The target is the thiamine-binding protein domain-containing protein of Pichia kudriavzevii.

Target sequence: MRINFRANRQITIAINTALIIGHFHPKRNTRMHCLADVAITPIGPIDSIEKALELAKPLLEASGQEYVIHDGGFTIDAEWKDAMTLVGQIHEHLHKSGFVRVHSDMRVGTRTDKAQTMQDKINVVEKKLKQ

Starting nanobody, numbered sequentially along the chain: QVQLQESGGGLVQAGGSLRLSCAASGSTPNLHLLGWYRQAPGKQRELVAVIYLGYKLYADSVKGRFTISRDNAKNTVYLQMDSLRPEDTAVYYCNAEDHFRPDEEYWGQGTQVTVSS

Co-folded model of the target and the binder:
Amino acid sequence: MRINFRANRQITIAINTALIIGHFHPKRNTRMHCLADVAITPIGPIDSIEKALELAKPLLEASGQEYVIHDGGFTIDAEWKDAMTLVGQIHEHLHKSGFVRVHSDMRVGTRTDKAQTMQDKINVVEKKLKQ
Amino acid sequence: QVQLQESGGGLVQAGGSLRLSCAASGSTPNLHLLGWYRQAPGKQRELVAVIYLGYKLYADSVKGRFTISRDNAKNTVYLQMDSLRPEDTAVYYCNAEDHFRPDEEYWGQGTQVTVSS
């Protein structure tokens, strides 16, 4: 009985660890919404950011995600997995289009205490502008 | 620590133009919200223009006359001010916010813009 109790405790700890890992599996929970700001820099003989962004735009449009293109890159307002997948697809497309090296600097924010979308921040700014 | 330095202010006649610059320096800032405020003598500071992740937003009083832009490579934001009026006379302040450090704001020291009639 004591041996079974200790064996059961070790099995319980392993089961609990597996349950915790499984509980954090992205597909079982609402994925983290994120704001991903991507500064994309082609490196090498072809290093035009403007051309890289022109090639990225159709993929951003086709993704169905909220996004904005700016002078150094783009921002994606999406679930974490979808945002990261889209960045990877953009890199692959740029490579297939002749960019031999592409570097992305990314700043990604998430939070769990309230919603924070690009539109939320725009609304706050618009309120300040009318004061 | 992020530090903001404005430049480009001065004296100009009504109808003229000025271009303000705000250079950000310090350890590798990633500033997502940059703006220009102004404060005229005896008035409260007011927000004039903002650039947020490519969105450009303006106070109604400057729409069509002022243009905000950003050079990410230089960590610099600009305010192009055209068709200036005497009521645009103010100290102009650069302001920045880091999305990942909410409620932290950075301010420049200000640059004077004076528009004579």

Structures and changes in binding are all predicted here, and none is measured.

What happens when the binder takes arginine in place of His32 in CDR1 and leucine in place of His99 in CDR3? Predicted affinity increases. His32 had no stable contact, whereas arginine forms a salt bridge with the target's Asp37 and lies against its His70. Leucine keeps the contact with the target's Leu35 and adds Asp37. Either mutation could be responsible, and both are carried forward as the reference, the design to beat.

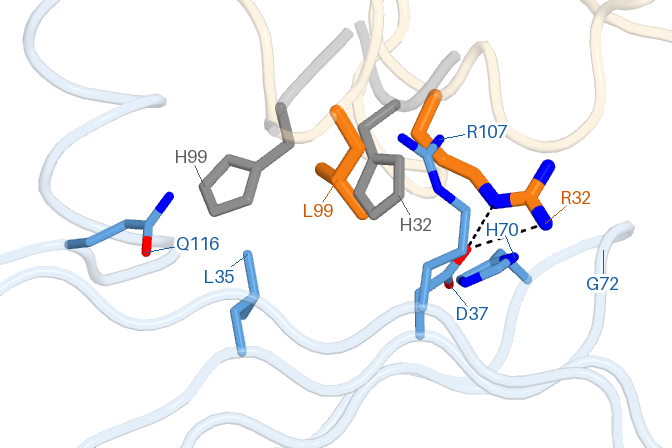
Arg32 and Leu99 near the target's Leu35, Asp37 and His70, with old side chains gray, new ones orange and target residues blue. Each close-up shows one of several predicted models, with close polar atoms joined by dashes; a bond that most other predictions lack is treated as absent in the text.

What about lysine in place of Tyr52 in CDR2, together with glutamine in place of Arg101 in CDR3? The modelled interface deteriorates sharply, and the binder can no longer be placed reliably. Tyr52 rested against Met118, Lys121 and Ile122 on a target helix, where lysine would bring positive charge beside positive charge. Glutamine should relieve a similar repulsion between Arg101 and the target's Arg107, but its separate effect is unknown.

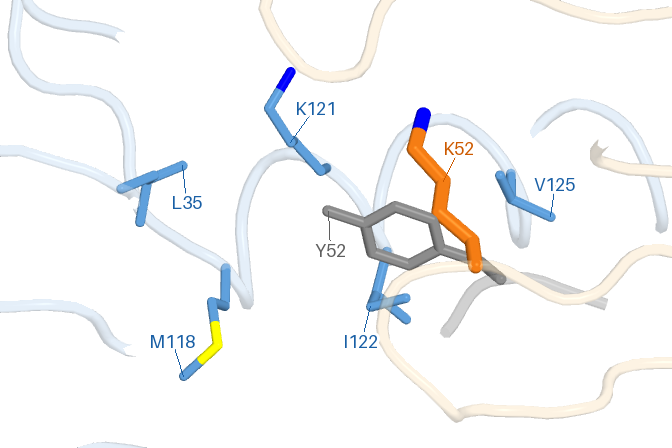
Lysine in place of Tyr52, with the target's Met118, Lys121 and Ile122.

How does the reference respond to leucine in place of Gly54 in CDR2 and phenylalanine in place of Arg101? Predicted affinity falls steeply. Glycine grazed the target's His70, while leucine meets Val68, and phenylalanine only brushes the target's Arg107. The binder's Arg32, Leu53 and Leu99 all lose contacts, suggesting that one or both new side chains disturb the surrounding fit.

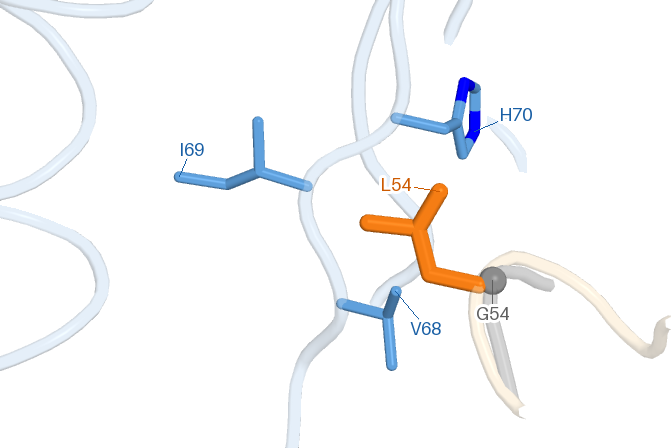
Leucine in place of Gly54, with the target's Val68, Ile69 and His70.

Does glutamate in place of Asp103, in CDR3, make a difference? Predicted affinity rises, and this variant becomes the reference. The side chain grows longer and keeps its charge, but neither version makes lasting contact with the target, so the contacts do not explain the gain.

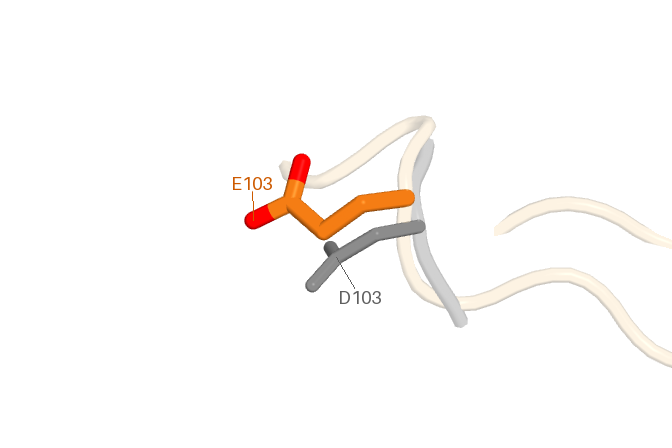
Glutamate in place of Asp103, with no target residue near enough to be drawn.

What does valine in place of Gly54 do? The modelled interface improves. Where glycine hardly reached the target's His70, valine sits against both His70 and Val68, plausibly filling a small space with a compact hydrophobic group. The binder's Arg32 gains contact with the target's Gly72. At the target's Asp71, a backbone hydrogen bond from framework Asn72 gives way to a salt bridge from framework Arg70. Valine joins the reference.

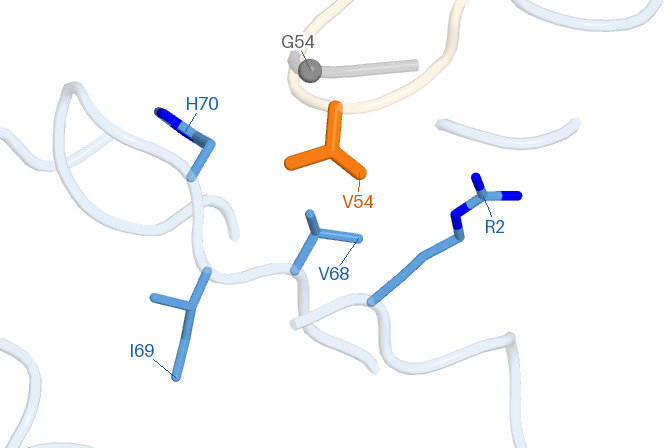
Valine in place of Gly54, with the target's Val68, Ile69 and His70.

What follows from glutamine in place of Asp98 in CDR3? Predicted affinity decreases. Aspartate forms a salt bridge with the target's Arg107, and neutral glutamine still touches that arginine but cannot pair with its charge, the likely cost. The binder's Arg32 and Leu53 also lose the target's Gly72 and Thr75, respectively. Asp98 stays.

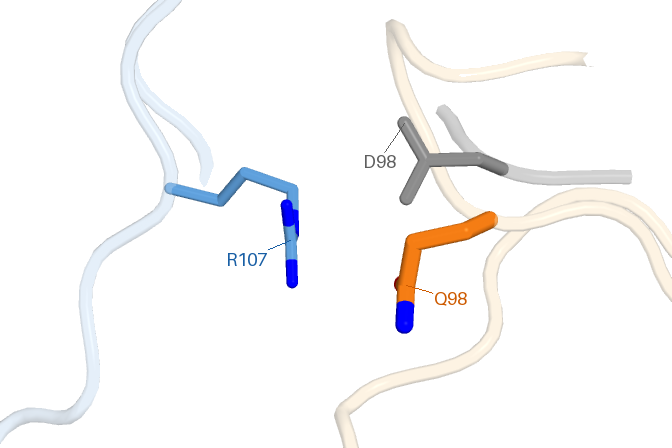
Glutamine in place of Asp98, with the target's Arg107.

How does aspartate in place of Tyr52 fare? Predicted affinity drops heavily, and no dependable binding orientation emerges. A negative charge might seem to suit the target's Lys121, but aspartate is short and probably cannot cover the hydrophobic surface of Met118 and Ile122 as the ring does.

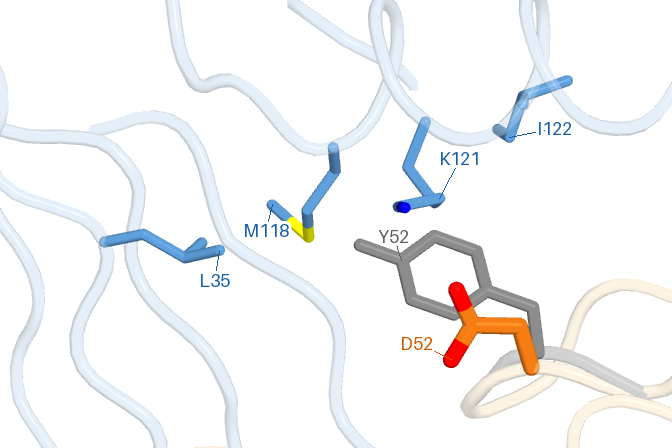
Aspartate in place of Tyr52, overlaid on the reference pose, with the target's Met118, Lys121 and Ile122.

What of methionine in place of Tyr55 in CDR2, paired with glycine in place of Asp98? The modelled interface deteriorates greatly. Methionine keeps tyrosine's contact with the target's Ile122 but loses Val68, and glycine gives up the salt bridge to the target's Arg107. The binder's Arg32, Leu33 and Leu53 shed contacts too. The missing charge pair fits the earlier result at position 98, though either mutation may contribute.

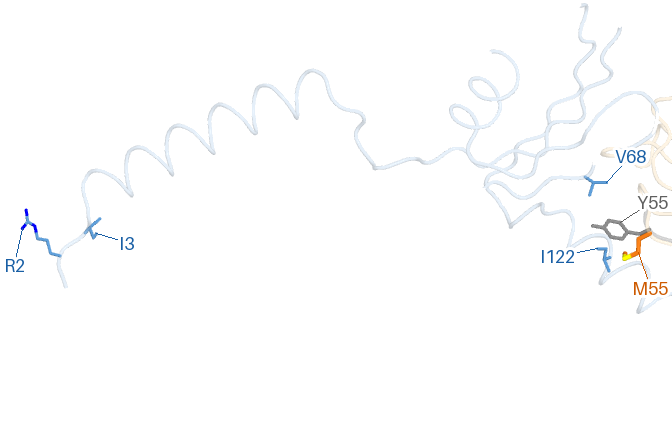
Methionine in place of Tyr55, with the target's Val68 and Ile122.

And methionine in place of Tyr52? Predicted affinity falls a long way, with the binder's placement again uncertain. Hydrophobic character alone appears insufficient against the target's Met118, Lys121 and Ile122. Since positive, negative and nonpolar replacements all leave the pose unresolved, the broad, rigid ring of tyrosine is probably what suits this helix.

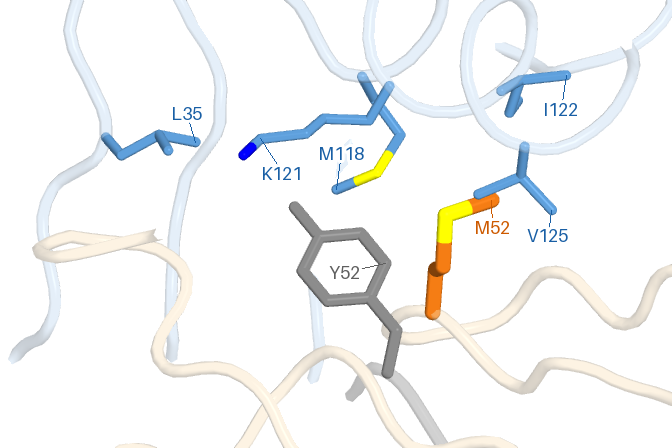
Methionine in place of Tyr52, with the target's Met118, Lys121 and Ile122.

What comes of tyrosine in place of Pro102 in CDR3? Predicted affinity decreases sharply. Proline only skimmed the target's Lys121, while tyrosine makes hydrogen bonds to its Arg111 and Gln116, so the contacts do not account for the loss. Proline restricts the backbone and may help hold the loop in a useful shape.

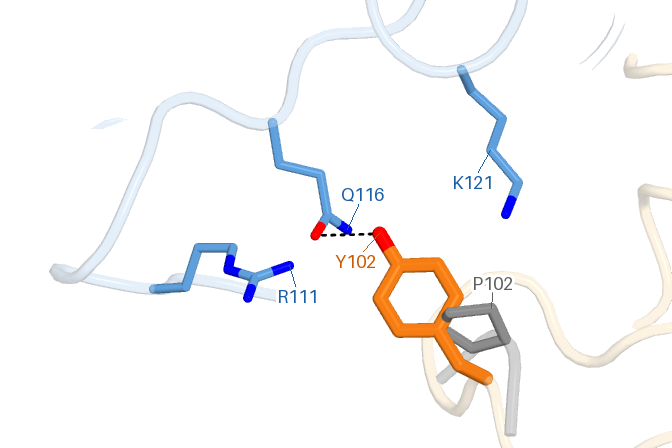
Tyrosine in place of Pro102, with the target's Arg111, Gln116 and Lys121.

Where does glutamine in place of Val54 lead? The modelled interface deteriorates markedly. Glutamine retains the target's Val68 but loses His70, and the binder's Arg32 parts from the target's Gly72. The earlier leucine also met Val68 without His70, albeit alongside another mutation, so this spot seems to prefer a short, branched side chain that touches both.

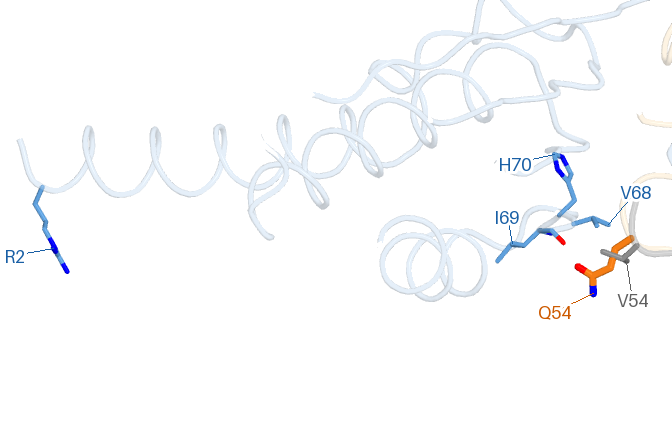
Glutamine in place of Val54, with the target's Val68, Ile69 and His70.

What is the effect of tryptophan in place of Tyr55, along with isoleucine in place of Glu104 in CDR3? Predicted affinity increases. The larger ring keeps the target's Val68 and Ile122 and adds Met118, covering more hydrophobic surface between strand and helix. Position 104 has no persistent target contact before or after. Tryptophan offers the more visible explanation, but it is not tested alone, and both mutations enter the reference.

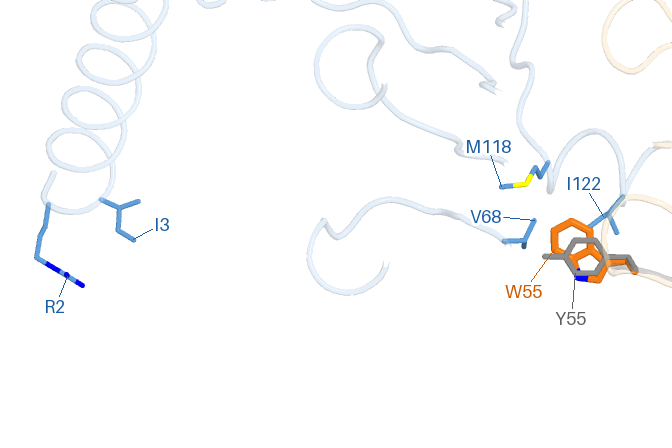
Tryptophan in place of Tyr55, with the target's Val68, Met118 and Ile122.

Suppose the binder has lysine in place of Leu33 in CDR1 and phenylalanine in place of Val50 in CDR2: what then? Predicted affinity falls substantially. Leucine lay against the target's Lys121, a contact that lysine loses, perhaps through repulsion. Phenylalanine still meets the target's Val125, but its bulk may contribute to a shift in the pose. The binder's Leu57 and Phe100 pick up contacts while its Arg32, Tyr52 and Leu53 lose some. The reference stands.

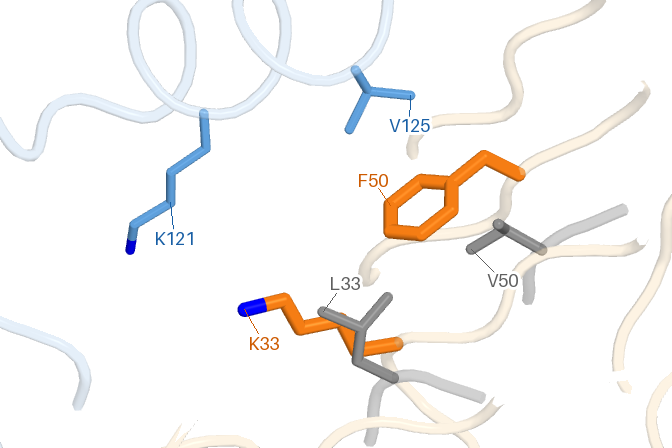
Lysine in place of Leu33 and phenylalanine in place of Val50, with the target's Lys121 and Val125.

How does tyrosine in place of Leu53, in CDR2, compare? The modelled interface deteriorates severely. Leucine nestles among the target's Val68, His70, Thr75 and Met118. Tyrosine keeps His70 and Thr75, forming a hydrogen bond with the latter, but loses Val68 and Met118, and the binder's Leu99 leaves the target's Leu35. The polar bond apparently cannot repay the lost hydrophobic packing.

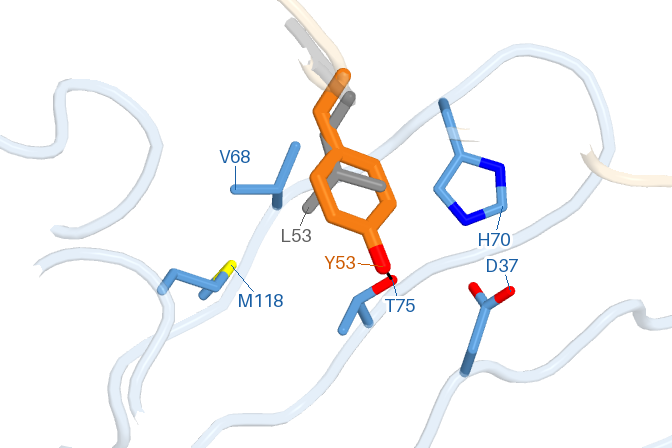
Tyrosine in place of Leu53, with the target's Val68, His70, Thr75 and Met118.

What does phenylalanine in place of Ala59, in CDR2, bring? Predicted affinity is essentially unchanged. The ring lies against the target's Leu129, which alanine scarcely reached, but extra contact at this edge seems to add little. The reference keeps alanine.

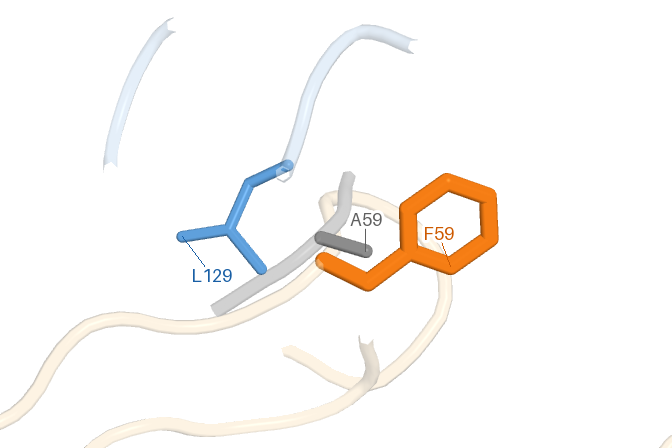
Phenylalanine in place of Ala59, with the target's Leu129.

The best design overall carries Arg32, Val54, Trp55, Leu99, Glu103 and Ile104. Its predicted affinity is far above that of the starting nanobody, and its interface is modelled with confidence.

Its sequence is: QVQLQESGGGLVQAGGSLRLSCAASGSTPNLRLLGWYRQAPGKQRELVAVIYLVWKLYADSVKGRFTISRDNAKNTVYLQMDSLRPEDTAVYYCNAEDLFRPEIEYWGQGTQVTVSS

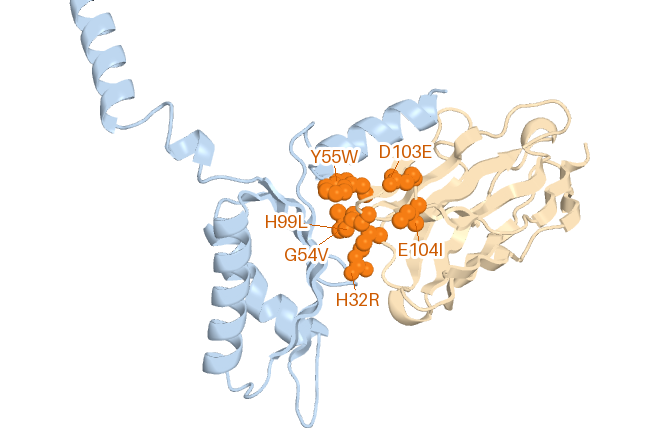
The final complex, with the target pale blue, the binder pale orange and side chains that differ from the start as orange spheres.

What, then, does this target want? The predictions favor a closely fitted hydrophobic CDR2: the ring of Tyr52 against the target's Met118, Lys121 and Ile122, leucine at 53 reaching its Val68 and Met118, compact valine at 54 against its Val68 and His70, and a large aromatic at 55. The binder's Leu33, Leu47, Val50 and Leu57 extend the contact along the helix, while its Leu99 and Phe100 cover the strands around the target's Leu35.

Around this core, the modelled interface pairs opposite charges: the binder's Asp98 with the target's Arg107, Arg32 with Asp37, Arg70 with Asp71, and Glu97 with Lys121 and Lys128. Of these, only Asp98 is tested alone, and the predictions favor keeping its charge. They argue against removing the ring at binder position 52, longer side chains at 54, and trading Leu53 or Pro102 for tyrosine's hydrogen bonds. Less certainly, since these mutations come in pairs, they discourage lysine at 33 and extra bulk at 50.